The target is a putative pterin-4-alpha-carbinolamine dehydratase from Actinomycetota.

Target sequence: MQDRLLDTSELEEIISKFPKWEYREKSLKQDFMFSDFSEAFEFMVQVSEIAEDLNHHPDWSNSWNKVSISISTHSAGGLTALDLKFVEKVESLPGI

Starting minibinder sequence: GRTYTYAMDLSVNPDGRFDIEVTETDDDDPDDTETWTRTLPFKRDHGRVPVTVAVRDGHPSIVIRRYRRDQ

Predicted structure:
């Protein structure tokens, strides 16, 4: 069961490893910027595939060349190992 | 410079997934219109549509919201 909230030490490790992701509002957040809408949209399709594979979905939006992602585990009221796995897979996408 | 007008359409295809269509029209030549479509890899969730499309400040915008269930 991946409902355990990450502790402070674990959160600090994530922030150190993935410094472009902000811890805010009990979530991990990042904005991604692309050359144009087409590239932003292709990225959203790739992230949607990750979310479907993990059965774990972010709150997110796009505005032209920008994609804003916020990930948390709502049922746990914060961050769990599943949120970390989501971030790890997004960070592994080509061109990120 | 050259400017464009965008239109967006969201539909649910027969297998239940979301199709997003974007139309780009050259403001100086209305007959110069380009359309493309992408299918999102997930389906409507219990009759709910977690996807919203709009044109904001002249640009395409897509919002995807997660429902409060298991994640």
């Amino acid at each position: 069961m991946q409902d355990r909230l990450l502790d402070t030490s674990e959160l600090e490790e994530i922030i150190s490893k993935f410094p472009k992701w902000e811890y805010r509002e009990k979530s991990l957040k990042q904005d991604f910027m692309f050359s144009d809408f087409s590239e932003a949209f292709e990225f959203m399709v790739q992230v949607s595939e990750i979310a479907e594979d993990l059965n774990h979905h972010p709150d997110w939006s796009n505005s032209w060349n920008k994609v804003s992602i916020s990930i948390s585990t709502h049922s746990a009221g914060g961050l769990t190992a599943l949120d970390l796995k989501f971030v790890e897979k997004v960070e592994s996408l080509p061109g990120i | 410079g050259r400017t464009y007008t965008y239109a967006m359409d969201l539909s649910v295809n027969p297998d239940g997934r979301f199709d997003i269509e974007v139309t780009e029209t050259d403001d100086d030549d209305p007959d110069d219109t380009e359309t493309w479509t992408r299918t999102l890899p997930f389906k409507r969730d219990h009759g709910r549509v977690p996807v919203t499309v709009a044109v904001r400040d002249g640009h395409p915008s897509i919002v995807i919201r997660r429902y409060r269930r298991d994640q």

All structures and binding outcomes described here are computed predictions, not measurements.

## Variant 1: K43F

Problem: Binder K43 lies in a loop and has no stable contact with the target. What does K43F do to the starting design, our first parent?

Solution: It is predicted to bind worse, so the parent stays. F43 only grazes target E52, while binder R66 shifts from target H57 to a salt bridge with D59, and binder Y67 meets H57. A phenyl ring is probably a poor substitute for a positive charge near a glutamate.

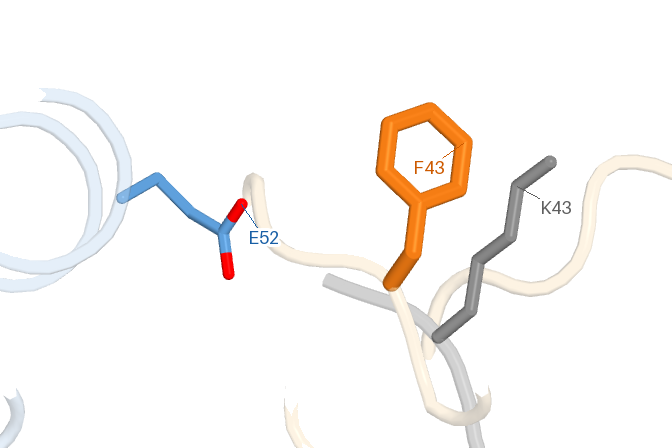
K43F beside target E52, with the old side chain gray, the new one orange and target residues blue. These views use one predicted model apiece and draw its polar contacts as dashes; only those that persist from model to model count as bonds in the text.

## Variant 2: H59K

Problem: Binder H59, on strand 5, rests against target W64. How does H59K fare?

Solution: The edit is expected to enhance affinity, and this variant becomes the parent. K59 rests against the same tryptophan, so the contacts do not explain the gain. Lysine may lay its flexible carbon chain along the ring while keeping its charge in water.

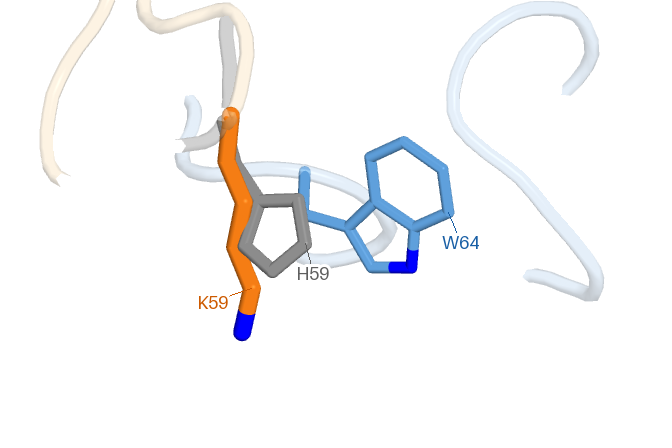
H59K with target W64.

## Variant 3: I62T

Problem: Binder I62, on strand 5, packs against target F37, F41 and M44 and forms a backbone hydrogen bond with target N62. What follows from I62T?

Solution: The calculation strongly disfavors it, and it is dropped. T62 keeps the backbone bond and M44 but loses both phenylalanines. Threonine is branched like isoleucine, yet probably too short and polar for this hydrophobic patch.

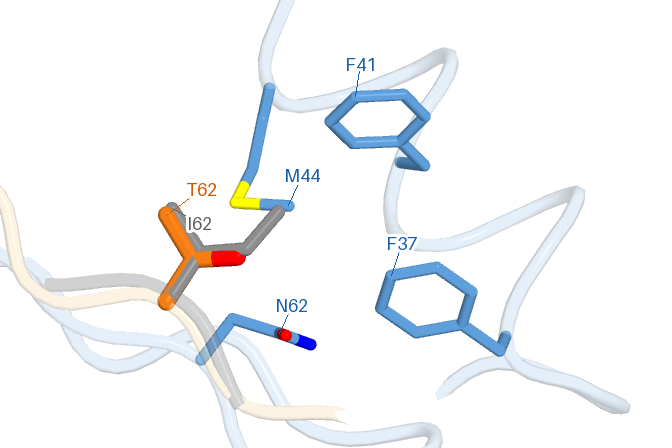
I62T with target F37, F41, M44 and N62.

## Variant 4: F42L

Problem: The binder's loop residue F42 lies against S48 and E52 on a target helix. What is the effect of F42L?

Solution: This variant is predicted to bind better and is the new parent. L42 keeps only S48, but binder L40 now reaches target M44 and V45, and binder P41 also reaches V45. The smaller side chain may let the loop settle closer to the helix. That seems to outweigh losing binder R38's salt bridge with target E42 and binder V63's contact with target S61.

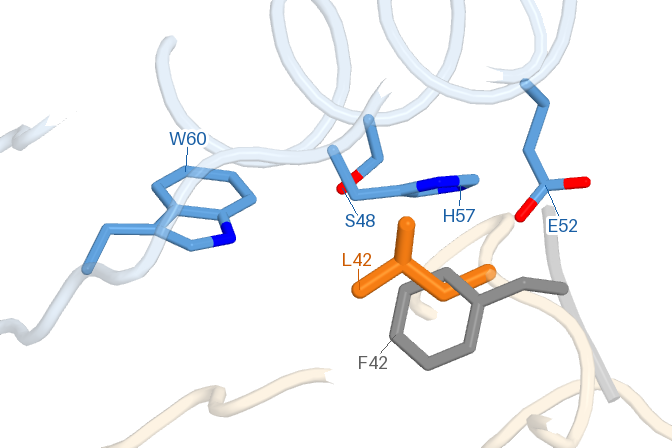
F42L with target S48, E52, H57 and W60.

## Variant 5: H46R/P50S

Problem: Neither binder H46, in a loop, nor P50, on strand 4, touches the target consistently. What happens with H46R/P50S?

Solution: The pair is predicted to be beneficial, and both edits are carried forward. R46 forms a salt bridge with target E52 and a hydrogen bond to its backbone. Binder R48 gains a hydrogen bond to target N55 and packs against H57, while S50 makes no lasting contact. The new charge pairing is a plausible cause, but neither edit is tested alone.

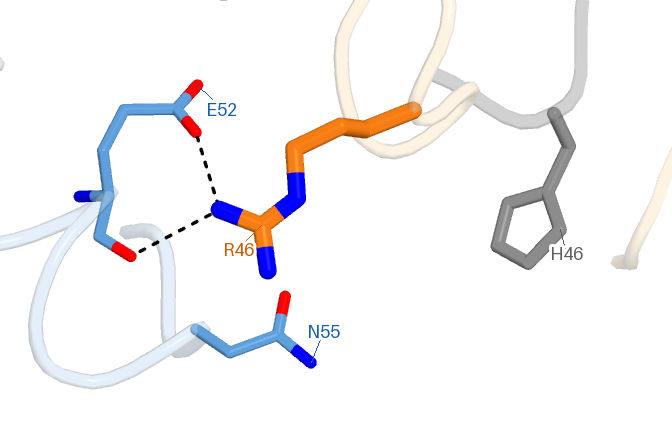
H46R near target E52 and N55, with the old binder overlaid on the new pose.

## Variant 6: I62T

Problem: In the updated parent, binder I62 still sits against target F37, F41 and M44 and bonds to the backbone of N62. How does I62T fare in this background?

Solution: It is expected to reduce affinity sharply and is again set aside. This time no reliable binding pose emerges. The improvements elsewhere apparently cannot replace isoleucine's hydrophobic packing.

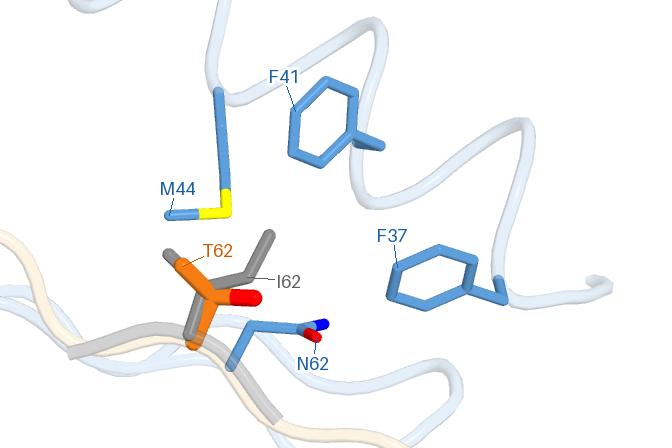
I62T among target F37, F41, M44 and N62.

## Variant 7: I62N

Problem: I62N places an amide side chain where the binder's isoleucine meets target F37, F41 and M44. What is the result?

Solution: The variant is predicted to bind far worse, with no dependable pose, and the parent stands. Burying an amide among nonpolar side chains probably strips away its water without supplying new hydrogen-bond partners.

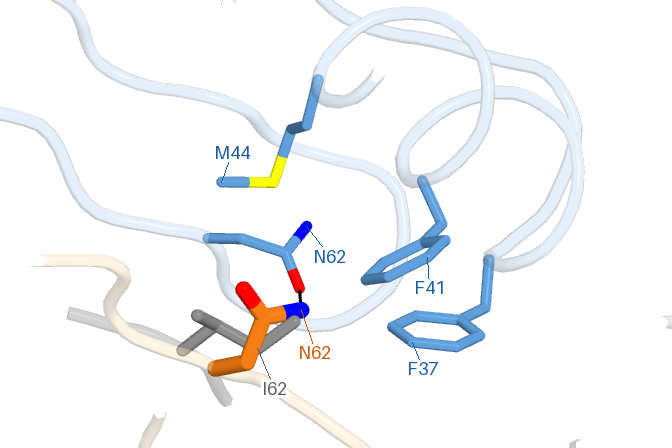
I62N with target F37, F41, M44 and N62.

## Variant 8: P41M/L42H

Problem: Binder P41 lies against target V45, S48 and E49, and binder L42 against S48. What does P41M/L42H do to this loop?

Solution: The combination is predicted to be very damaging and is not kept. M41 makes a backbone hydrogen bond to target S48 and packs on E52, while H42 only brushes E52 and H57. Binder R38 gains target V45, but binder R46 loses its salt bridge and R48 loses target N55 and H57. The loop seems to be reseated, and either edit could be responsible.

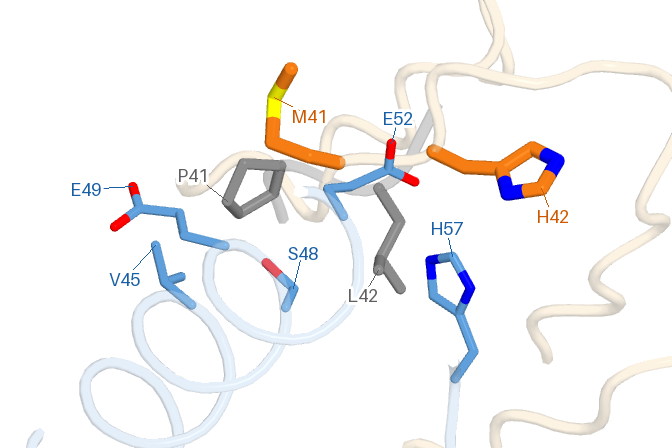
P41M/L42H with target V45, S48, E49, E52 and H57.

## Variant 9: L40N/I64T

Problem: Binder L40, on strand 3, contacts target F41, M44 and V45. Binder I64, on strand 5, packs against target W60 and pairs with its backbone. How does L40N/I64T compare with the parent?

Solution: It is heavily disfavored by the calculation and discarded. The binder cannot be placed with confidence. Both edits put polar groups against nonpolar surface, a likely cost, though their shares cannot be separated.

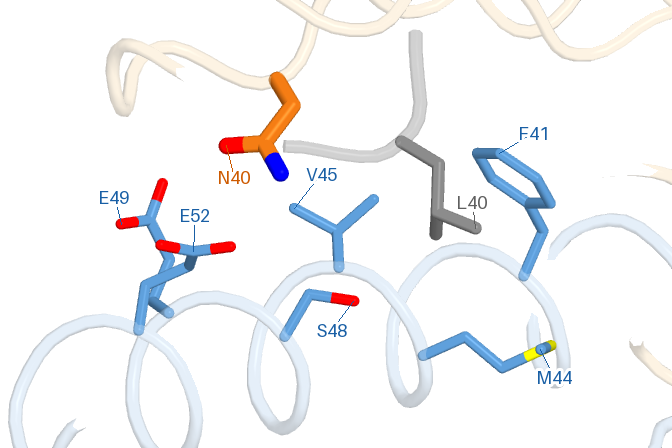
L40N overlaid on the parent's pose, near target F41, M44, V45 and S48.

## Variant 10: P41F/I64K

Problem: Binder P41 touches target V45, S48 and E49, and binder I64 lies on target W60. What is expected of P41F/I64K?

Solution: Predicted affinity falls steeply, no convincing pose remains, and the parent is retained. Phenylalanine may crowd the helix and remove proline's constraint on the loop, while lysine may bury a charge beside W60. Either could suffice.

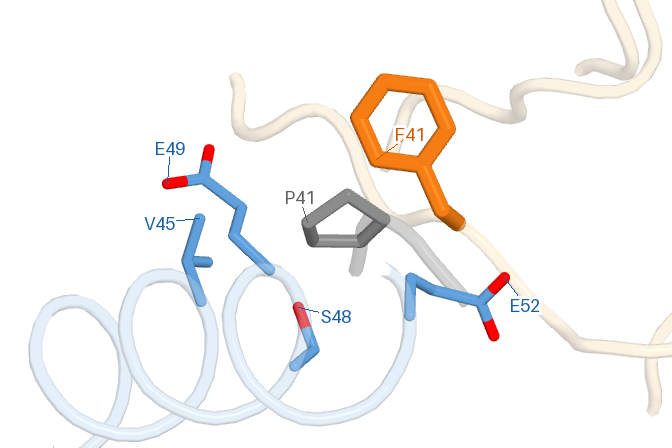
P41F with target V45, S48, E49 and E52.

## Variant 11: P60D

Problem: Binder P60, on strand 5, packs against target F37 and W64 and hydrogen-bonds to the backbone of W64. What does P60D do?

Solution: The edit is predicted to be highly deleterious and is rejected. The pose becomes uncertain. Aspartate probably fares badly because it replaces a rigid, nonpolar ring with a charge next to aromatic side chains.

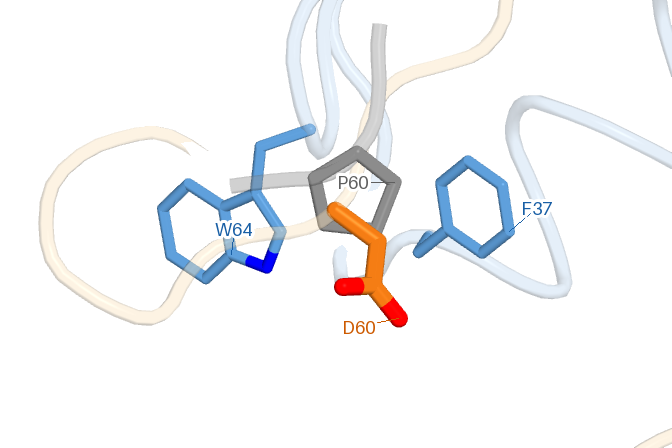
P60D with target F37 and W64.

## Variant 12: L42N/R66N

Problem: Binder L42 touches target S48. Binder R66, on strand 5, forms a salt bridge with target D59 and hydrogen bonds with H57, D59, S72 and H74. How does L42N/R66N fare?

Solution: It is predicted to bind much worse and yields no trustworthy pose, so the parent is unchanged. Asparagine lacks the reach and charge that probably sustain arginine's network. It also makes position 42 polar, so the loss cannot be assigned to R66N alone.

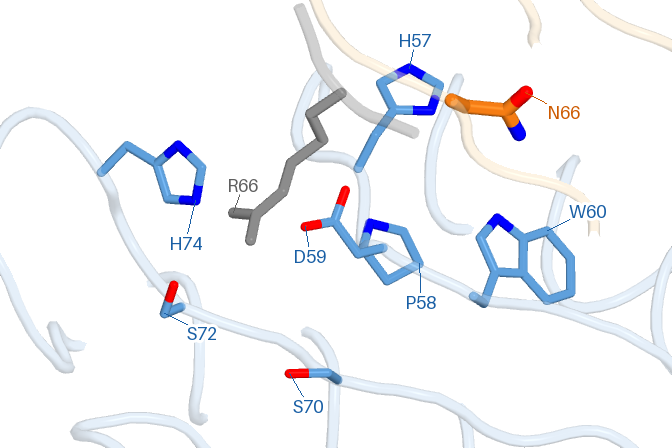
R66N overlaid on the parent's pose, near target H57, D59, S72 and H74.

## Variant 13: S61H

Problem: Binder S61, on strand 5, hydrogen-bonds to the backbone of target N62. What is the consequence of S61H?

Solution: The edit is expected to reduce affinity greatly and is left behind. No well-defined pose is found. Serine's small hydroxyl fits close to the paired backbones, where a histidine ring may be too bulky to make the same bond.

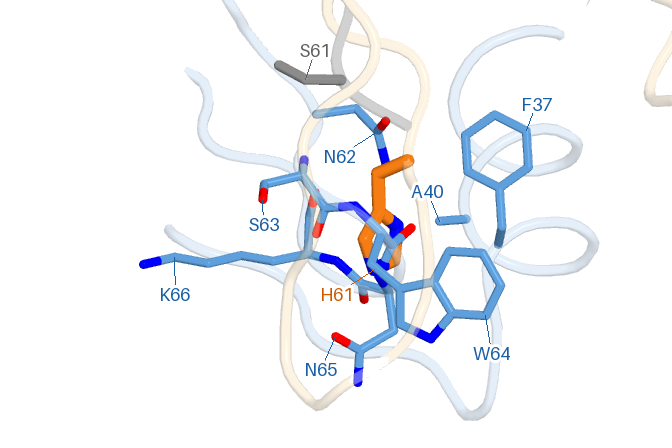
S61H overlaid on the parent's pose, near target F37, N62, S63 and W64.

## Variant 14: K43R

Problem: In the current parent, binder K43 packs against target E52 and hydrogen-bonds to it through its own backbone. What does K43R bring?

Solution: It is predicted to be advantageous, and the variant becomes the parent. R43 makes the same contacts, and farther away binder W36 regains its contact with target F37. The contacts give no clear explanation, although arginine's broad, positive tip may suit the acidic surroundings.

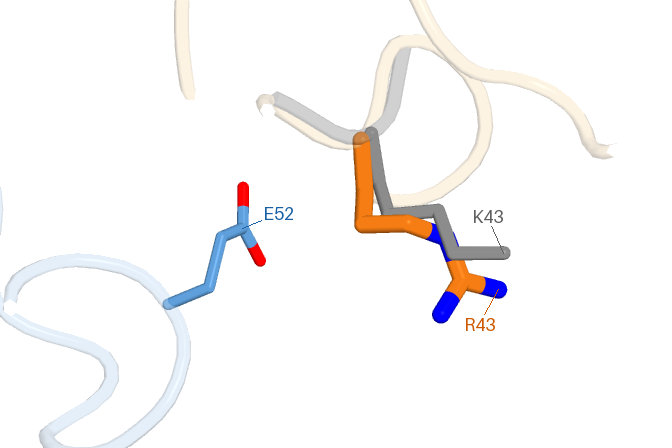
K43R beside target E52.

## Variant 15: K59F

Problem: Binder K59 lies against target W64. How does K59F, which offers that tryptophan an aromatic neighbor, perform?

Solution: The calculation disfavors it by a wide margin and gives no reliable pose, so K59 stays. Histidine and lysine both allow a modelled complex here, which suggests that the site prefers a side chain with a polar end to a purely hydrophobic ring.

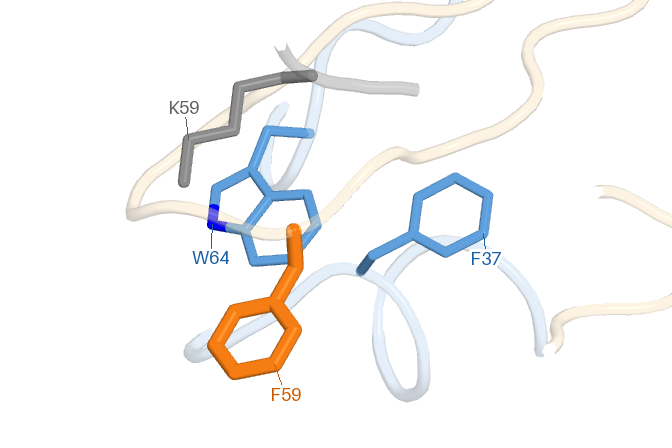
K59F overlaid on the parent's pose, with target F37 and W64.

## Variant 16: I62A

Problem: I62A leaves only a methyl group where binder I62 meets target F37, F41 and M44. What is the outcome?

Solution: The variant is predicted to bind far worse, lacks a credible pose and is dropped. Alanine adds no polarity, so missing bulk is the likely cause. Together with threonine and asparagine, it suggests that this position needs a large nonpolar side chain.

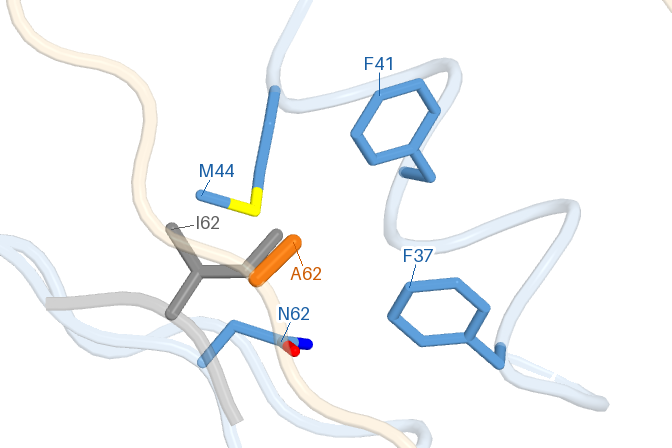
I62A with target F37, F41, M44 and N62.

## Variant 17: D70A

Problem: Binder D70, in the C-terminal loop, makes only glancing contact with target H74. What does D70A change?

Solution: The edit is predicted to be neutral, and the parent is kept. A70 has no stable target contact, so the aspartate probably contributes little at this edge of the interface.

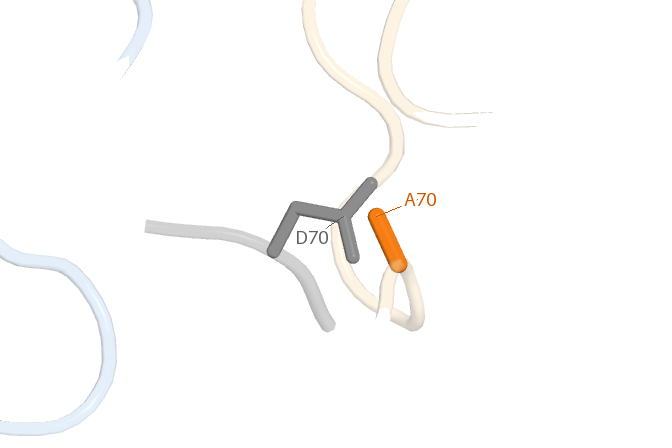
D70A, with no target residue close enough to be drawn.

## Variant 18: L42E

Problem: Binder L42 rests on target S48. What happens with L42E?

Solution: It is predicted to be severely damaging and is not adopted. The complex has no dependable pose. Glutamate probably gives up leucine's nonpolar packing while bringing a negative charge close to target E52.

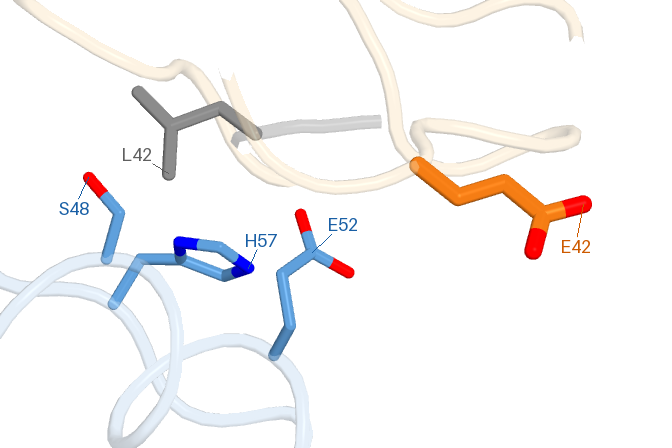
L42E overlaid on the parent's pose, with target S48, E52 and H57.

## The resulting design

The best design is variant 14, which carries F42L/K43R/H46R/P50S/H59K. It is predicted to bind far better than the starting design, and its interface is modelled with confidence.

Final sequence: GRTYTYAMDLSVNPDGRFDIEVTETDDDDPDDTETWTRTLPLRRDRGRVSVTVAVRDGKPSIVIRRYRRDQ

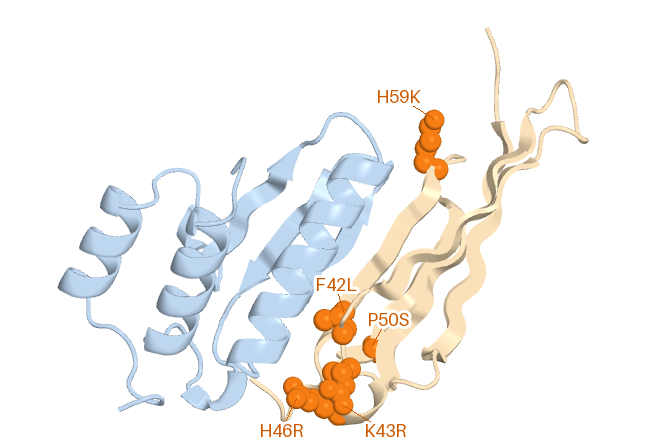
The whole final complex, with the target pale blue, the binder pale orange and side chains that differ from the start as orange spheres.

## What this target wants

The predictions favor a binder strand that pairs with the target backbone at W60, N62 and W64, through binder I64, I62 and P60. Position 62 needs a bulky hydrophobic side chain against target F37, F41 and M44, with isoleucine preferred to every replacement tried. Around it, the calculations favor proline at 60, a small hydrogen-bonding serine at 61 and lysine at 59.

Along the target helix, the favored binder loop has leucine at 42 and arginines at 43 and 46 facing target E52. Binder L40 and P41 cover the nonpolar surface around target V45, I64 covers W60, and R66 bonds to the region of H57, D59, S72 and H74. These residues look worth keeping, although they are changed only in paired edits.

The predictions argue against small or polar side chains at binder position 62, acids at 42 or 60, phenylalanine at 43 or 59, and histidine at 61. Peripheral position 70 appears to accept alanine about as readily as aspartate.